How do you grip a protein surface where greasy and polar side chains lie shoulder to shoulder? On this HPt domain-containing protein from Flavihumibacter, the site is a helical face with a short loop beside it. A binder has to cover aromatic rings and aliphatic patches without stranding the polar groups among them.

The target: MPVMKTETFDFSAVFDSAYLLEVHDNDLNAIAEIFMTAHEQIINEIHLSKPFAERGDAESLRQRFHRIKPLWGFSGLHYWQQHVQVFEDFCCRKPDRENLKESYHRLIQQMEIGLNLLEMESNRLKNHLH

The starting nanobody: EVQLVESGGGLVEAGGSLRLSCVASGLTLDDAIMAWFRQVPGQEREFVSHILWRDGTTYYADSVKGRFTISRDNAKNAMYLQMNELKPDDTAVYYCAAVDLSPRGVTLFPGEIFWGQGTQVTVSS

The predicted pose of the binder on its target:
């Protein structure tokens, strides 16, 4: 006898909802806090990373993005987590300054789209919870 | 191969309207996020709007909210940007962009995003 109990939220398909519910013990309030925290922290880490990109400091960039990677994962946005991993691997190959800056700016542009999705979903979830 | 082709740019007077189009090929749009960015020479590309193709969910930069509308036509594999109440500050090259969320495999290039060639929009005062 399957009964739709109640407190469900219809996550956008871009999010791994099964992962989110499993990892956060079906606690929608915890998920909403993760969305808010991830959004703020990713933006902050991007700001902190800018000088390293300017001077071609691949190892410092790698360390900054290593901190960003789990934030995408905990938010259920695995596509972006995967691209941060690819960027870390690229940094490990010690690219020259011009190639590093080009890859960094591409990743920032891609992450901006992900941040917009995260902000929107956070607002939708908060409205659902009242 | 992914190809994005923009059209519809041109010269328009302030307060006027313009409609941009982007036709996409070489990707599965149901698994894509399609976007508009714009760029003024000497500045970095600025996000304008995006649409999640599968469900039509849209997002807008604050500078264009209420004036611009993004939409899609599944039958034509086309995305549109209706731009109303245009201001001289909207003058830029507008780029169609795509993020392919499908399981096509991981690229060796971080932050892969596909770009069109751009279409010029000029708003005269």

Residues are numbered sequentially along each chain, without an antibody numbering scheme. Every structure and outcome here comes from computational prediction and assessment of the interface, not from measurement. Each mutant is built on the current lead and compared with it, beginning with the starting nanobody.

The F109Y mutant is predicted to keep the affinity of the current lead. In the binder's CDR3, F109 only grazes the target's H83, V86 and R106. Tyrosine rests against R106 and hydrogen bonds to it, but a bond that water could supply equally well may be worth little. We keep F109.

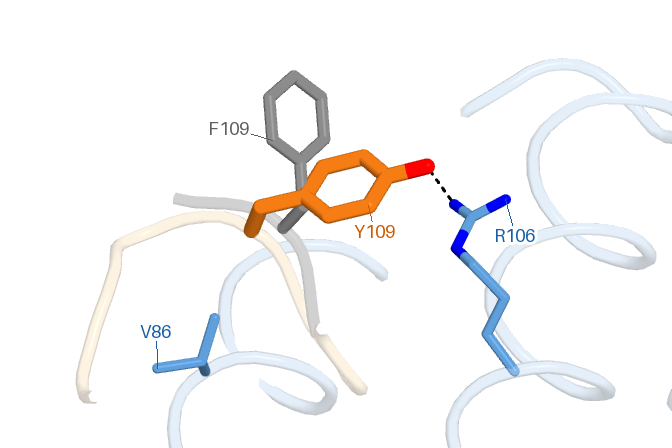
F109Y beside the target's V86 and R106, with the old side chain gray, the new one orange and target residues blue. Dashes in these pictures mark polar contacts in a single prediction; a bond that most other predictions lack is treated as absent in the text.

If we introduce L101I, we can expect looser binding. This CDR3 leucine nestles against the target's V14, Y79 and W80. Isoleucine branches closer to the backbone and loses W80, while contacts elsewhere reshuffle. Shape seems to matter as much as greasiness here, and leucine stays.

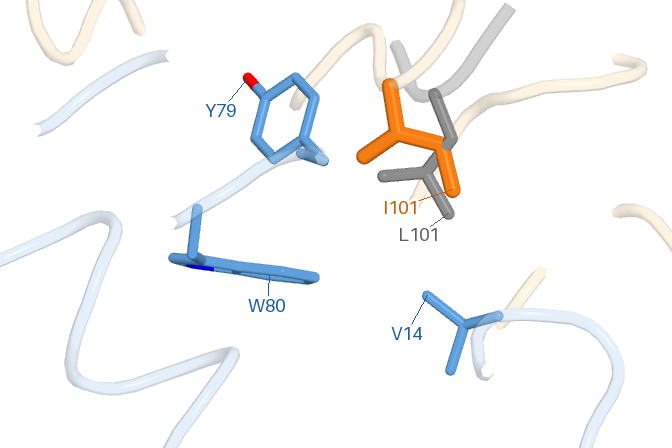
L101I with the target's V14, Y79 and W80.

T57S likely favors complex formation. In CDR2, threonine leans on the target's M120, whereas serine, a methyl group smaller, hardly reaches it. The contacts do not explain the gain. This mutant becomes the current lead.

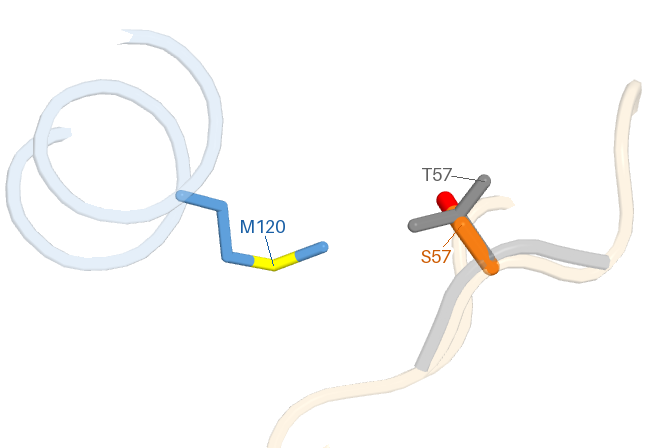
T57S next to the target's M120.

According to the prediction, T107I binds better than the current lead. The CDR3 threonine just brushes the target's V86, but isoleucine lies against Q82, H83 and V86. Elsewhere, the binder's I113 picks up the target's Q109 and Q110, and its P110 lets go of F90. A larger nonpolar side chain plausibly covers this stretch of helix better, and the edit is carried forward.

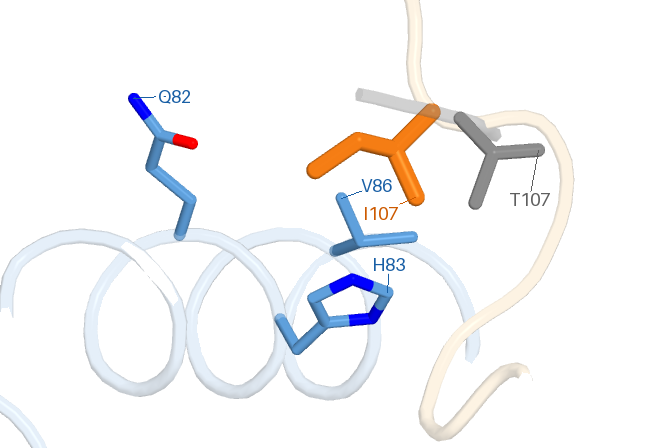
T107I with the target's Q82, H83 and V86.

The E112D mutant is expected to lose affinity. The binder's E112, in CDR3, hydrogen bonds through its backbone to the target's Q110. Aspartate retains that bond and adds a contact with H83, so the loss has no obvious cause, though the shorter side chain may hold its charge too near the interface. Glutamate stays.

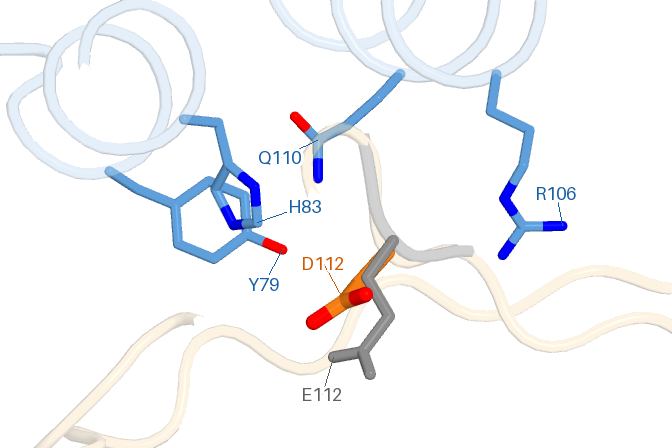
E112D among the target's Y79, H83, R106 and Q110.

With L52F, D55E and P103S together, the modelled result is tighter binding. In CDR2, L52 contacts the target's V14, and phenylalanine extends that to A13. D55 scarcely reaches the target's S12, while the longer glutamate rests on it and hydrogen bonds to both S12 and the backbone of A13. CDR3 position 103 makes no lasting contact either way, and the binder's I33 loses the target's W80. A better hold on the target's loop is a reasonable explanation, though no single edit can claim the credit. All three join the current lead.

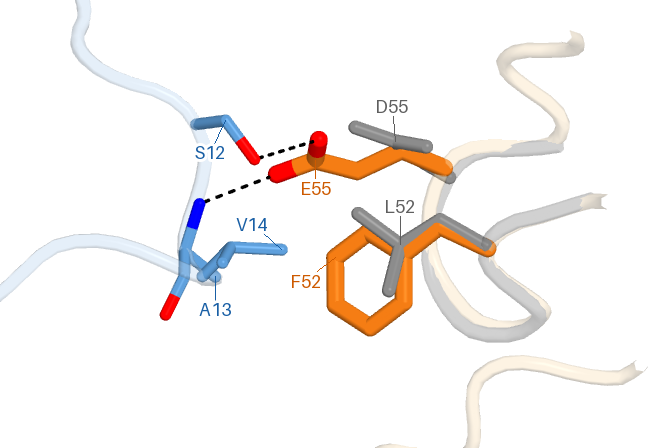
L52F and D55E beside the target's S12, A13 and V14.

F109T likely leaves complex formation unaffected. Threonine trades the ring's glancing contacts for packing against the target's R106, which suggests that the ring contributes little. The current lead is unchanged.

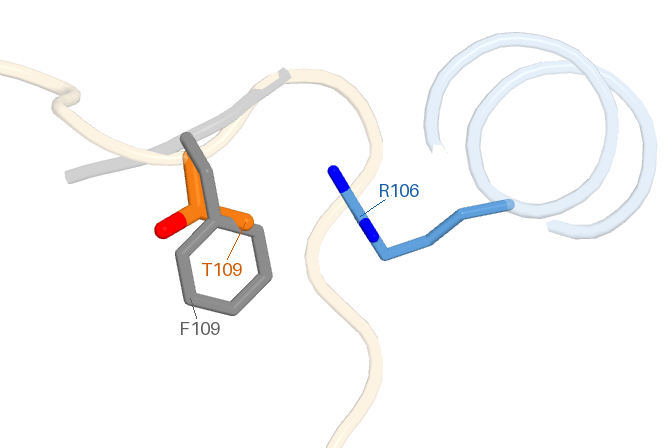
F109T beside the target's R106.

In the prediction, F109R binds about as well as the current lead. Where phenylalanine only skims the surface, arginine forms a salt bridge with the target's E102. It also lies against the target's positively charged R106, so attraction and repulsion may cancel. Again we keep F109.

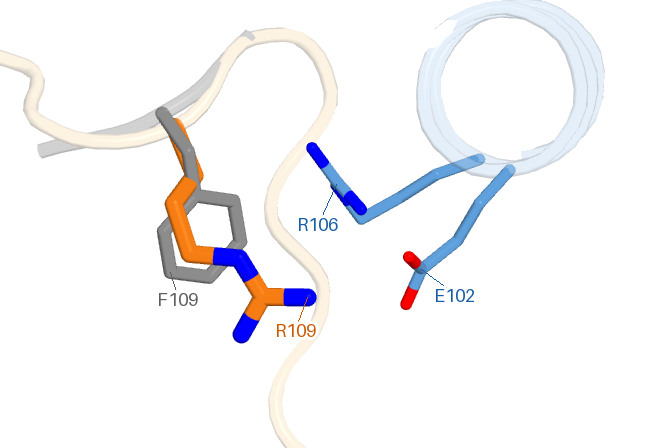
F109R with the target's E102 and R106.

The mutant combining E55Q, T58M and P110F is predicted to lose a great deal of affinity. In CDR2, glutamine preserves glutamate's hydrogen bonds to the target's loop, and position 58 remains at the fringe of the target's M120. In CDR3, P110 sits on the target's V86 and F87, with a backbone hydrogen bond to R106. Phenylalanine adds the target's F90 and S103, but that bond disappears, as does the one from the binder's G111 backbone to H83. The bulky ring may displace CDR3, although the other edits could share the blame. None is kept.

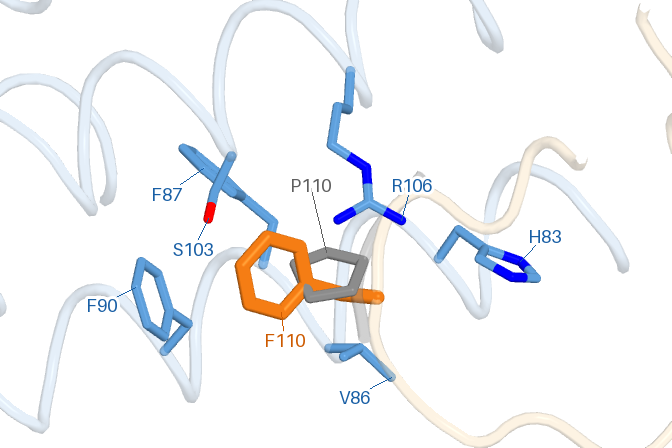
P110F among the target's H83, V86, F87, F90, S103 and R106.

Introduce G111M, and the computed binding is looser. The CDR3 glycine's backbone bond to the target's H83 vanishes, and methionine merely grazes R106. Next door, the binder's P110 comes off V86 and F87, and new contacts elsewhere do not compensate. Having no side chain probably lets this turn sit close to the helix, so glycine stays.

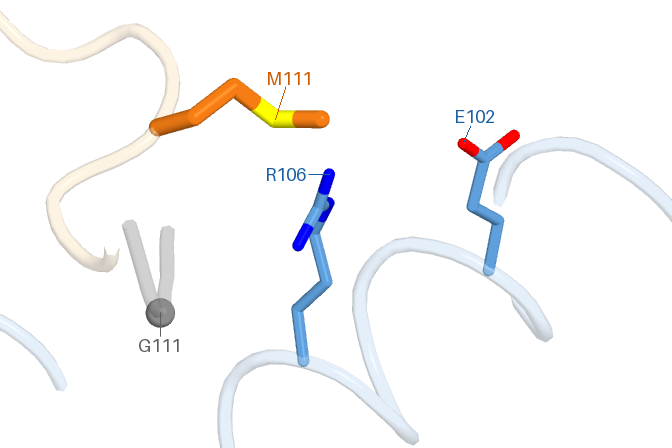
G111M near the target's E102 and R106, with the old binder overlaid on the new pose.

Together, M34L, F52I and E55D likely disfavor complex formation. Position 34, in CDR1, has no stable target contact before or after. Isoleucine at 52 keeps the target's V14 but swaps A13 for L117, and aspartate at 55 forfeits the hydrogen bonds to S12 and A13. The binder's H50 also loses its packing on the target's I113 and its bond to N116. This fits the idea that reaching the target's loop matters, without isolating a cause. We keep the current lead.

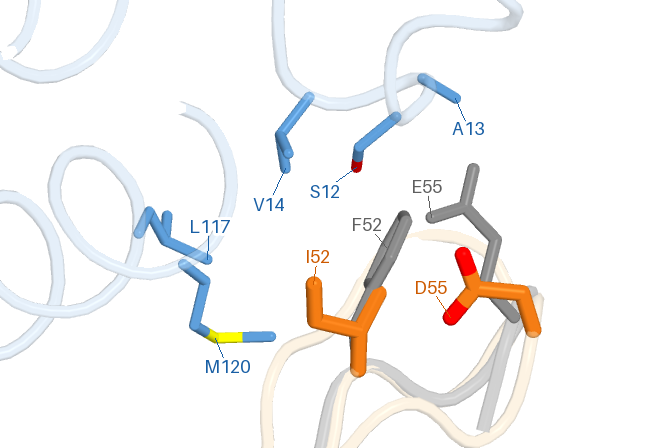
F52I and E55D with the target's S12, A13, V14, L117 and M120.

According to the prediction, T58E binds much as the current lead does. Both side chains hardly touch the target's M120, so the new charge probably sits in solvent. The edit is not adopted.

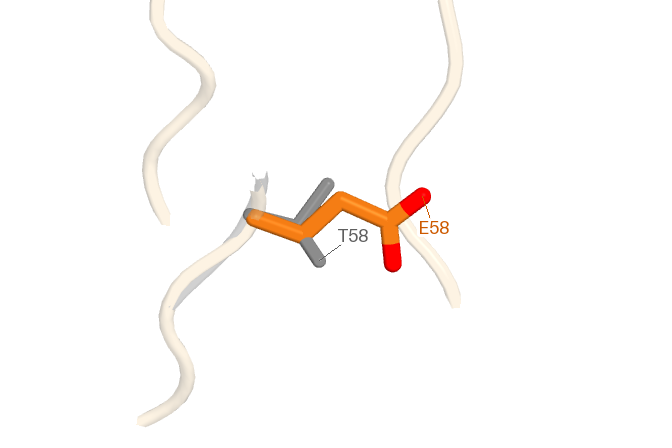
T58E, with no target residue near enough to be drawn.

The A35L mutant is expected to lose affinity sharply. This CDR1 alanine sits just at the edge of the target's I113. With leucine, the complex cannot be modelled reliably, so any explanation is tentative, but a larger side chain may crowd the nanobody's own binding face. Alanine stays.

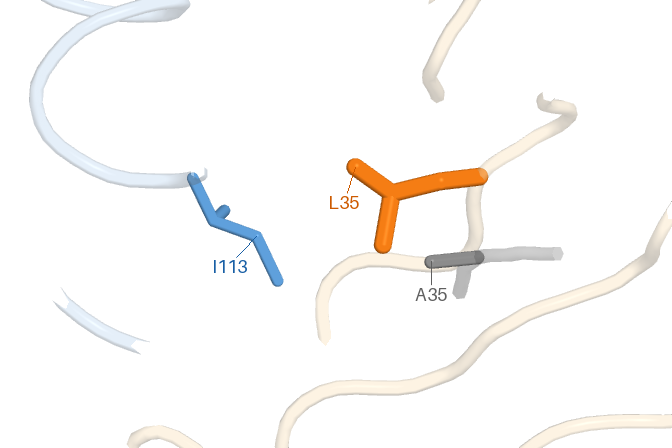
A35L near the target's I113.

If we introduce V99F, F109L and G111E, all in CDR3, the forecast is looser binding. V99 rests on the target's Y79, whereas phenylalanine lands on its Q110 and I113. Leucine at 109 only brushes V86, and glutamate at 111 gives up the backbone bond to H83. The binder's P110 also slips off F87. That echoes G111M, though V99F may contribute too. All three are dropped.

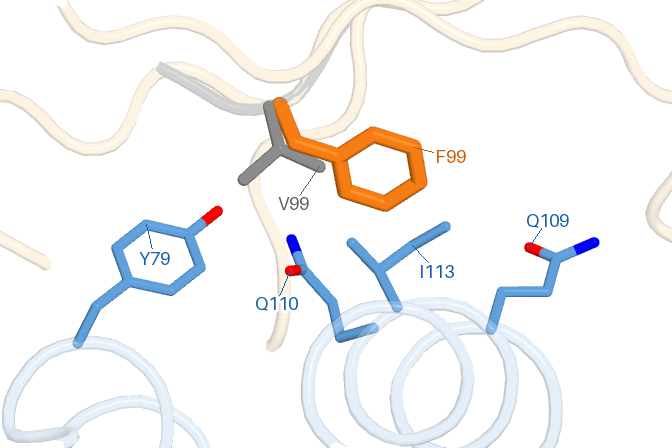
V99F among the target's Y79, Q109, Q110 and I113.

P110I likely makes little difference to complex formation. Isoleucine retains proline's contacts with the target's V86 and F87 and the backbone bond to R106, and also reaches the target's F90, S103 and L107. Meanwhile the binder's I107 loses V86 and its F37 loses the target's Q109, perhaps offsetting the extra packing. Proline stays.

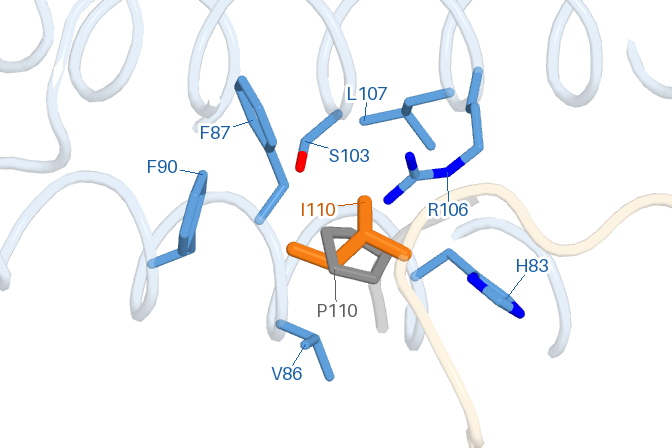
P110I among the target's H83, V86, F87, F90, S103, R106 and L107.

The prediction has T58A, L101P and F109A together binding worse than the current lead. Positions 58 and 109 stay peripheral, and proline at 101 still touches the target's V14, Y79 and W80, so the contacts offer no explanation. Since 58 and 109 tolerate other edits, suspicion falls on proline, which restricts the backbone. These edits are left out.

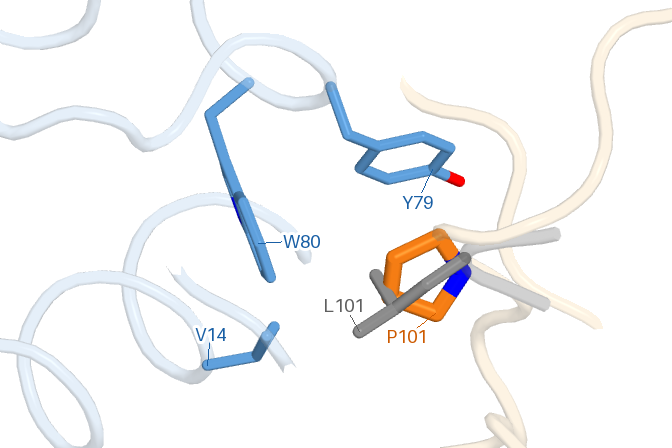
L101P with the target's V14, Y79 and W80.

The best design overall carries L52F, D55E, T57S, P103S and T107I. Its interface is modelled with confidence, and it is predicted to bind far better than the starting nanobody.

Its sequence: EVQLVESGGGLVEAGGSLRLSCVASGLTLDDAIMAWFRQVPGQEREFVSHIFWREGSTYYADSVKGRFTISRDNAKNAMYLQMNELKPDDTAVYYCAAVDLSSRGVILFPGEIFWGQGTQVTVSS

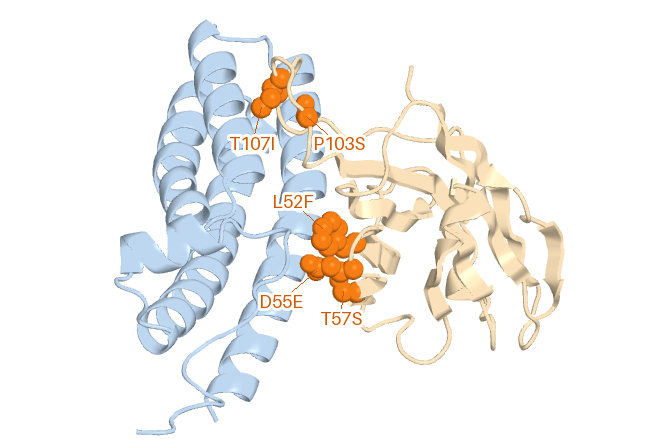
The final complex, with the target pale blue, the binder pale orange and side chains that differ from the start as orange spheres.

So what does this target want? The predictions favor well-fitted nonpolar side chains in CDR3: leucine at 101 for the target's V14, Y79 and W80, isoleucine at 107 for Q82, H83 and V86, and proline or isoleucine at 110 for V86 and F87. They favor glycine at 111 and glutamate at 112, whose backbones bond to the target's H83 and Q110. In CDR2, they prefer serine to threonine at 57 and, as part of a set, an aromatic ring at 52 and a long polar side chain at 55 to reach the target's S12 to V14 loop. The binder's I33, F37, H50 and Y59, never edited here, cover the target helix bearing I113, N116, L117 and M120.

Binder positions 58 and 109 appear to offer little to gain. The predictions argue against bulk at 35, replacing G111, shortening E112 and branching near the backbone at 101, and less certainly against a large ring at 110. Extra packing looks like a poor trade when it costs CDR3 its backbone hydrogen bonds.